# Fitting an antibody to a bacterial nitrogen starvation protein

The target is a bacterial nitrogen starvation response protein of the MSMEG_0570 family, possibly a single domain of it. Its site is mostly helical, mixing charged side chains with nonpolar ones.

Target sequence: MPETNFQIQWPDGDQELCYSPSLVVKKYFNADQDYSLSEFVALSRTALQDGSDRVKAQFGFPCSKALGQLKIIEDKAKKYSNLSDPKVRLLKFIDVQPTE

Starting antibody Fv: VH: DVQLQESGPSLVKPSQTLSLTCSVTGDSITRDDWSWIRKFPGNRLEYMGYVSYSGGTQYNPSLKSRISITRDTSKNQYYLDLNSVTTEDTATYYCANDDGFYWGQGTLVTVSA VL: DIVLTQSPATLSVTPGNSVSLSCRASQSVDNRFHWYQQKSHESPRLLIKAALTRESGIPSRFSGSGSGTDFTLSINSVETEDFGMYFCQQYSSYPYTFGGGTKLEIK

The predicted pose of the binder on its target:
């Protein structure tokens, strides 16, 4: 299953490398684009749930790394909820291991 | 730049098998899921099924007994076979990546005696 | 199957005016939802992915809103190149399904 990571920048400039179990995250986000905090969290939830659903369909169990990543995003977003119009930037996707 | 192109016959007789090829350039078909969609006269779109990055398939239940989607990774192509066609299968057939970013140009297939 | 009901079936608009196109799902699809444009003799073009995210290269006059069952595609200040068919699609539940389309035409 091709995995990808997505690198983000939080409203305070802090960067984080986020895990996705499949390329499906590209259905939800564009690289080099800002999202409001609320949009980013809503899109991340759907994207990581979609990725976990794909793993479950193929392997019989949800993807704990995807659901763990979602919890990290939701918890960290709380740090910025009091800001005026907080934005999260999706910097780039980093595809995991091209097969040679 | 990923590009898709459908090829195959434009006319098929009832009861025969409709067979189409999608040729993919700009990326390996092993890196994405690939689907077939058709558009009937009157603008109704129907998702037919896909072949996954690993070669697994999933089909619309309405077509399950008649449809087969296969691929050839050495040619970077994937295929649609639709068995036992009727005039109701007349449509424009599209290949696309399953996420909907890339579409072929579409090919009209008419099923007529 | 999840039924997507688009309304209106046809929408006549004078260029420069703004419009909204509606798509309603028979059950929740969360944000697993796309908007496509299809002009005459062309393939579908993805406009808005995941209900909210405008695809790269799509003009900013296009925007998507909604989640769950009720979705809206908005076109601010319609241009002559925008006339054609608009389709919604869900990918929440298999089989994936499309709406019946809205034809946007010149008034």

Numbering runs sequentially along each chain. Antibody residues are marked VH or VL, and unmarked residues are the target's. Every outcome comes from scoring the interface of a predicted structure, so neither structures nor outcomes are measured.

## The charged helix and the Lys27–Tyr28 patch

The first variant combines VL N31D in CDR-L1 with VL Y91L in CDR-L3, and scores far below the start. Originally, VL Asn31 rests against Thr46, while VL Tyr91 lies against Lys27 and Tyr28 and hydrogen-bonds to the latter. The variant cannot be placed reliably; the lost ring or the added charge could be responsible.

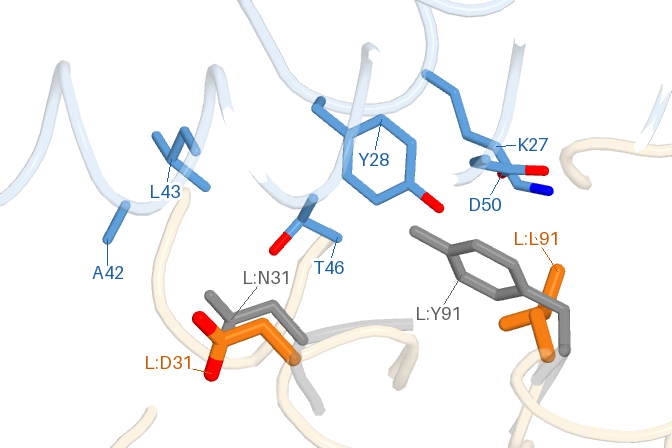
VL N31D and Y91L near Lys27, Tyr28 and Thr46, with old side chains gray, new ones orange and target residues blue. The close-ups each come from a single predicted structure, whose polar contacts are dashed; only those that persist from model to model count as bonds in the text.

With VH F101Y in CDR-H3 and VL R32S in CDR-L1, predicted binding is much weaker. VH Phe101 only grazes Lys26 and Lys27, but VL Arg32 forms salt bridges with Asp50 and Asp53 on a helix. Serine cannot supply that charge, which may explain why no dependable arrangement emerges.

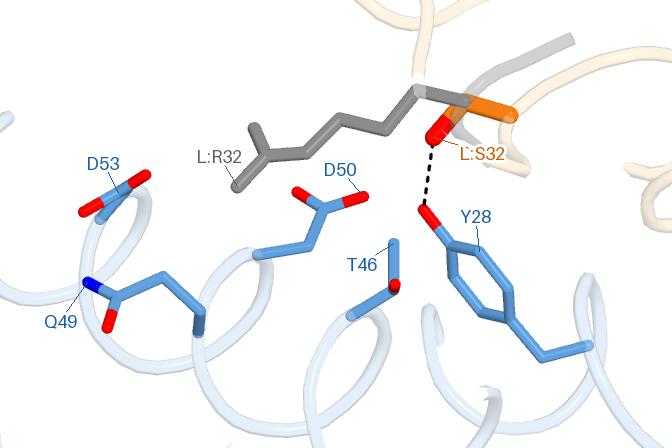
VL R32S beside Asp50 and Asp53.

Pairing VH D33M in CDR-H1 with the framework edit VL K49R leaves predicted binding about unchanged. Methionine trades a salt bridge to Arg54 for packing, and VH Asp98 picks up that charge pairing. VL Arg49 keeps the lysine's hydrogen bonds to Asn30 and the Lys26 and Phe29 backbone, while also reaching the Lys27 backbone. Neither edit is kept.

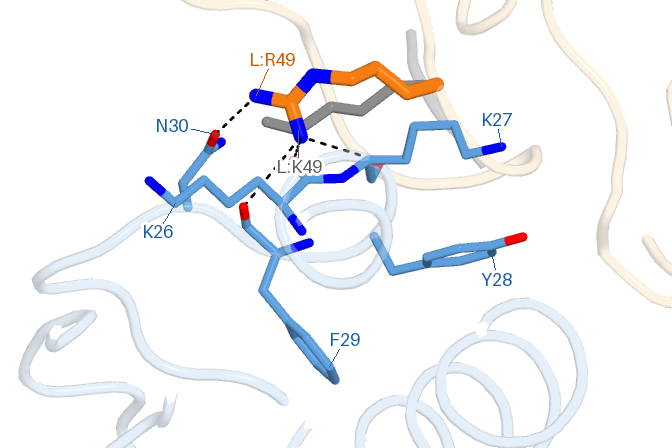
VL K49R alongside the stretch from Lys26 to Asn30.

The variant carrying VL R32F and Y91V is a far poorer predicted binder than the start. It removes both the charge facing Asp50 and Asp53 and the ring against Lys27 and Tyr28. Either loss could account for its uncertain placement.

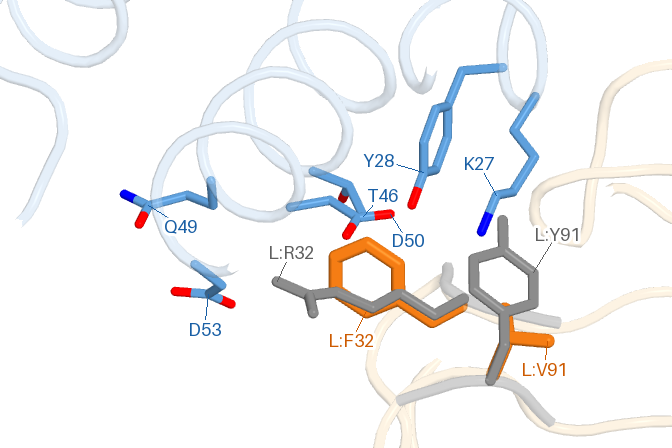
VL R32F and Y91V, overlaid on the earlier design's pose, near Lys27, Tyr28, Asp50 and Asp53.

Within CDR-L1, VL D30N plus R32L scores far below the start, and the model finds no convincing fit. VL Asp30 had only brushed Thr46, so losing the arginine's salt bridges seems the likelier cause.

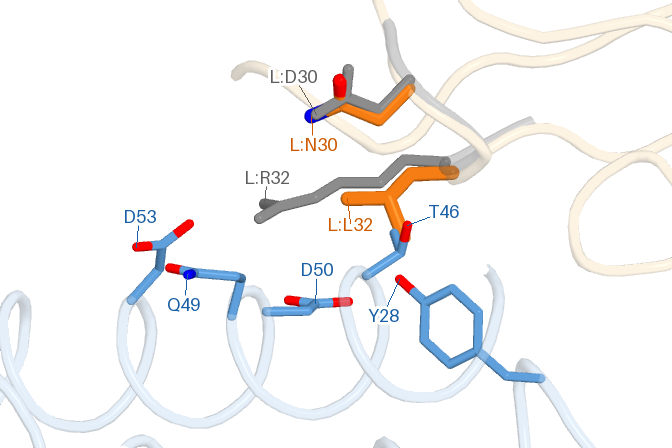
VL D30N and R32L, overlaid on the earlier design's pose, near Thr46, Asp50 and Asp53.

## The VH loops around Arg54

VH D33Y with S54N, in CDR-H2, gives a better predicted binder than the start. The tyrosine lies against Arg54, whose salt bridge passes from VH Asp33 to VH Asp98, and VH Asn54 just reaches Gln58. VH Phe101 settles against Lys27, while VL Leu52 leaves Leu43. A broad ring may suit arginine's flat end better than methionine does, although neither is tested alone. This becomes the best design so far.

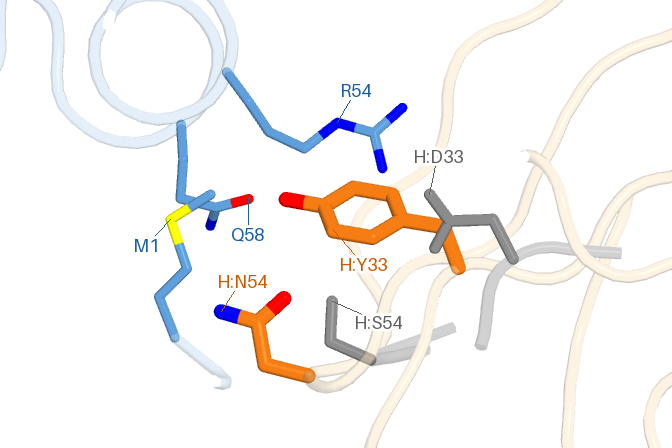
VH D33Y and S54N near Arg54 and Gln58.

Adding VH D99K in CDR-H3 and VL N31A to that design makes predicted binding far weaker. VH Asp99 had paired with both Lys27 and Arg54; lysine loses those salt bridges and is probably repelled by these positive neighbours. VL Ala31 sits against Thr46, so the charge reversal is the stronger suspect.

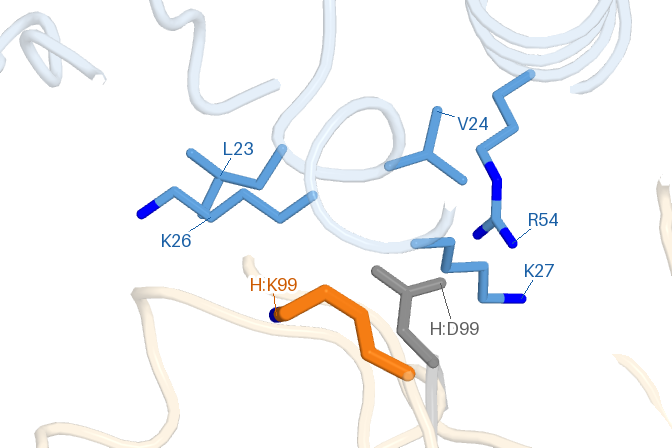
VH D99K near Lys26, Lys27 and Arg54.

## Tyr28 and the edges of the site

VL T53V in CDR-L2, together with VL Y91F, scores above the best design so far. Valine gives up a hydrogen bond to the Tyr28 backbone and meets Leu43. Phenylalanine also loses a hydrogen bond to Tyr28, but stays against it and Lys27. Nonpolar fit seems to matter more here than those bonds. Both edits carry forward.

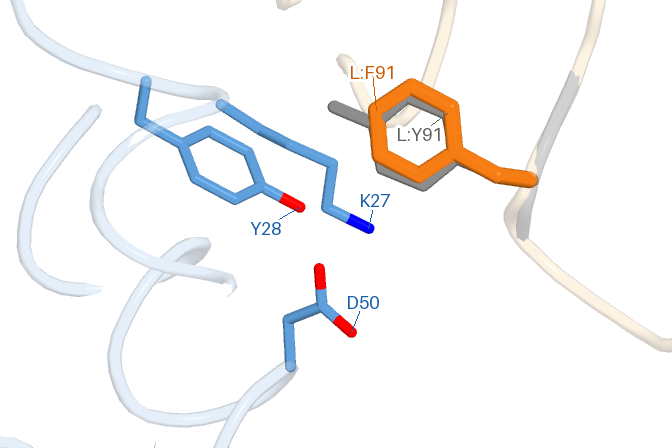
VL Y91F beside Lys27 and Tyr28.

With VH N54V and VL R32K, predicted binding is far weaker. Valine skims Gln58 much as asparagine did. Lysine keeps the Asp53 salt bridge and hydrogen-bonds to Gln49, but loses Asp50. Positive charge alone seems insufficient, perhaps because arginine's wider tip can span both acids.

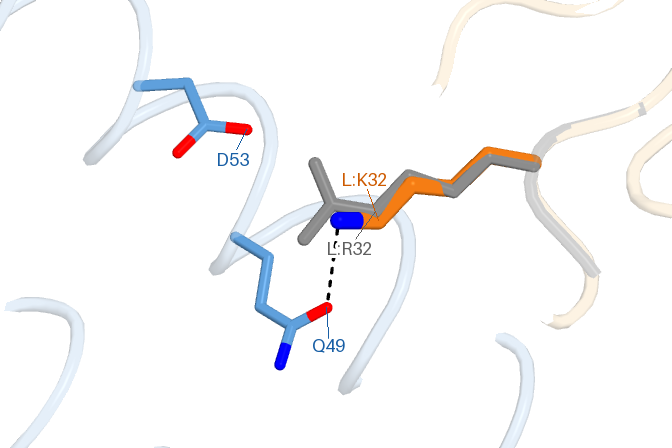
VL R32K near Gln49 and Asp53, with the old binder overlaid on the new pose.

VH Y53W in CDR-H2 and VL R54M in CDR-L2 make a poorer predicted binder. Tryptophan preserves packing with Met1 and Pro2 and adds a hydrogen bond to Gln58. Methionine loses the bond from the VL Arg54 backbone to Asn30, possibly because the loop shifts.

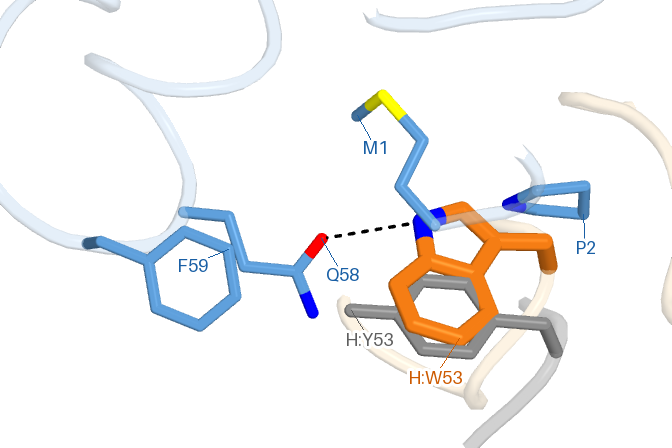
VH Y53W near Met1, Pro2 and Gln58.

## The VL loops along Leu43 and Thr46

Combining VL R32L with A50V in CDR-L2 scores far below the best design so far. The salt bridges to Asp50 and Asp53 can no longer form, and valine adds bulk where alanine fitted against Tyr28. With no trustworthy placement, any crowding remains a guess.

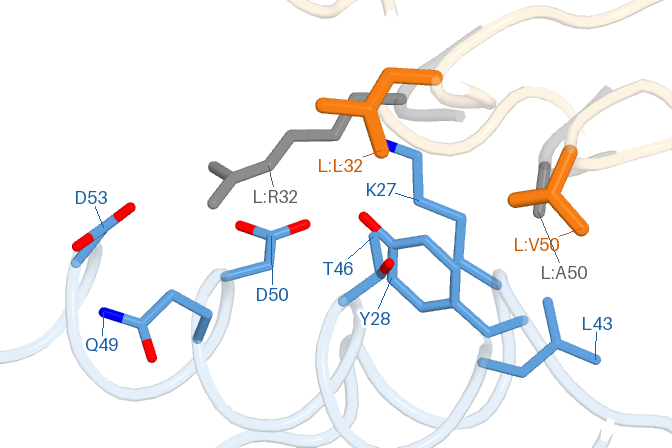
VL R32L and A50V near Tyr28, Asp50 and Asp53.

Predicted binding is stronger with VH R31S in CDR-H1 and VL N31Y. Serine hydrogen-bonds to Gln97, whereas arginine only brushed Pro2 and Leu23. Tyrosine turns asparagine's glancing contacts into packing across Ala42, Leu43 and Thr46, plausibly covering this helix face better. VL Asp30 gains a hydrogen bond to Thr46, though VL Val53 leaves Leu43. Both edits are kept.

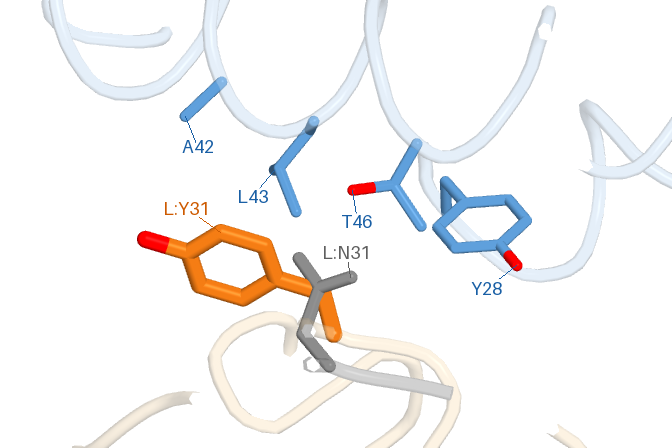
VL N31Y beside Ala42, Leu43 and Thr46.

## Around Lys27 and the VH rim

VH N54Q with VL H34E in CDR-L1 is a poorer predicted binder than the best design so far. Glutamine gains a hydrogen bond to Gln58, and glutamate replaces histidine's packing against Lys27 with a salt bridge. However, VH Asp99 loses Lys27 and VH Tyr33 leaves Arg54. The new acid may simply compete for an already paired lysine.

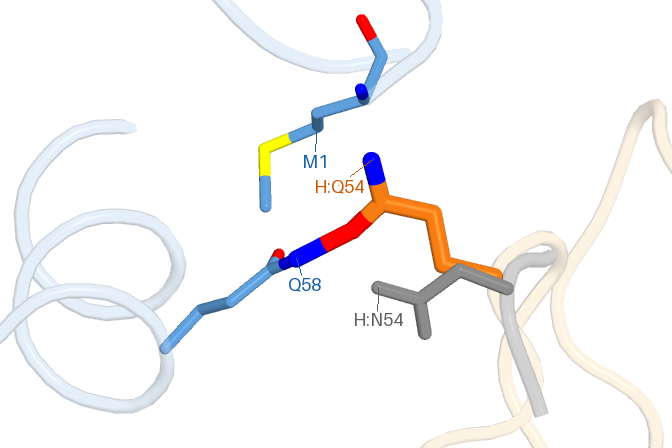
VH N54Q near Met1 and Gln58.

VH F101Y and VL A50V together make predicted binding much weaker. VH Phe101 had rested against Lys26 and Lys27, but tyrosine holds no lasting contact. Valine keeps Tyr28 and adds Leu43; elsewhere, VH Asp98 pairs with Lys27 and VH Tyr33 loses Arg54. Either enlarged side chain might disturb a close fit.

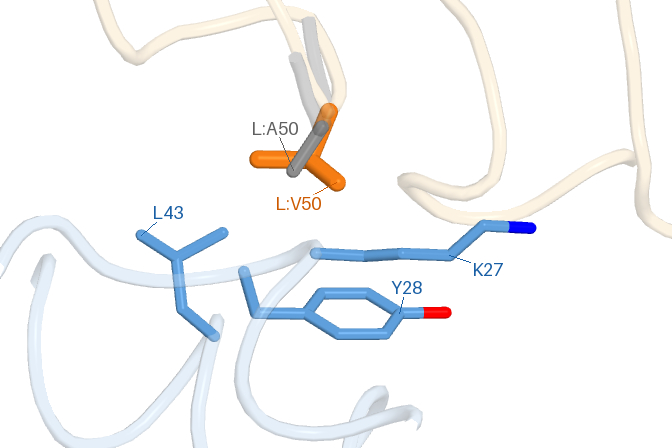
VL A50V near Lys27, Tyr28 and Leu43.

The variant with VH S31N and F101H scores below the best design so far. Asparagine loses the Gln97 hydrogen bond, and histidine gives up the packing against Lys26 and Lys27. Lys27 switches from VH Asp99 to VH Asp98. As with tyrosine, a more polar ring may be less suited to the lysines' hydrocarbon stems.

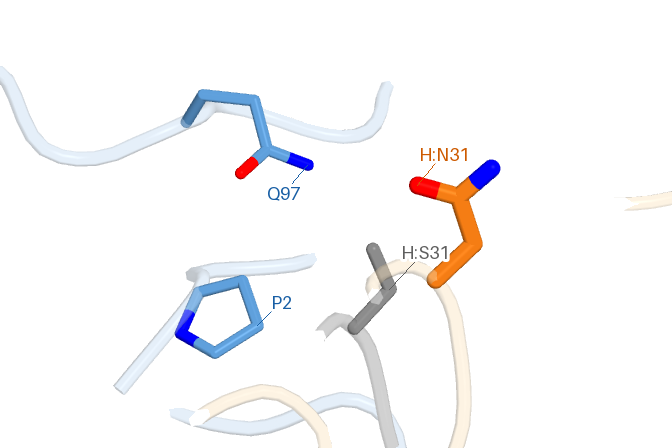
VH S31N near Pro2 and Gln97.

## The whole interface

The overall best design carries VH R31S, D33Y and S54N with VL N31Y, T53V and Y91F. Its predicted binding is far stronger than the start's, and its interface is modelled with confidence.

Final design: VH: DVQLQESGPSLVKPSQTLSLTCSVTGDSITSDYWSWIRKFPGNRLEYMGYVSYNGGTQYNPSLKSRISITRDTSKNQYYLDLNSVTTEDTATYYCANDDGFYWGQGTLVTVSA VL: DIVLTQSPATLSVTPGNSVSLSCRASQSVDYRFHWYQQKSHESPRLLIKAALVRESGIPSRFSGSGSGTDFTLSINSVETEDFGMYFCQQFSSYPYTFGGGTKLEIK

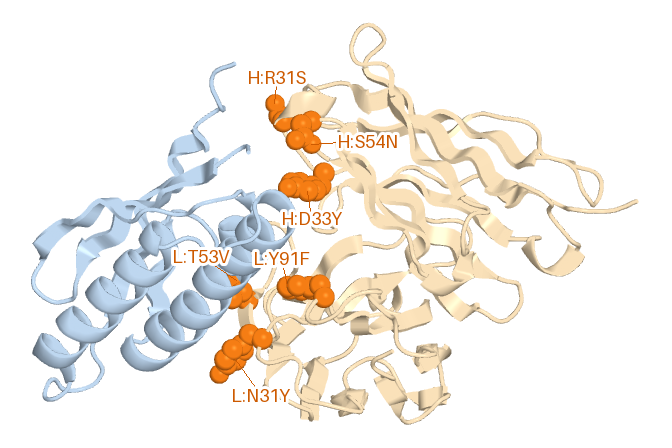
The final complex, with the target pale blue, the binder pale orange and side chains that differ from the start as orange spheres.

Because edits come in pairs, preferences at single positions are inferences. The predictions favor arginine at VL 32 for Asp50 and Asp53, aspartates at VH 98 and 99 for Arg54 and Lys27, and a long basic side chain at VL 49 for the backbone around Lys27.

Around these charges, they favor aromatic packing: phenylalanines at VL 91 and VH 101 against Lys27, tyrosine at VH 33 against Arg54, and tyrosine at VL 31 across Ala42, Leu43 and Thr46. Smaller residues complete the fit, with alanine at VL 50, valine at VL 53 and serine at VH 31.

They disfavor replacing VL Arg32, even with lysine, reversing the charge at VH 99, removing the ring at VL 91, making VH 101 more polar, enlarging VL 50 or adding an acid at VL 34.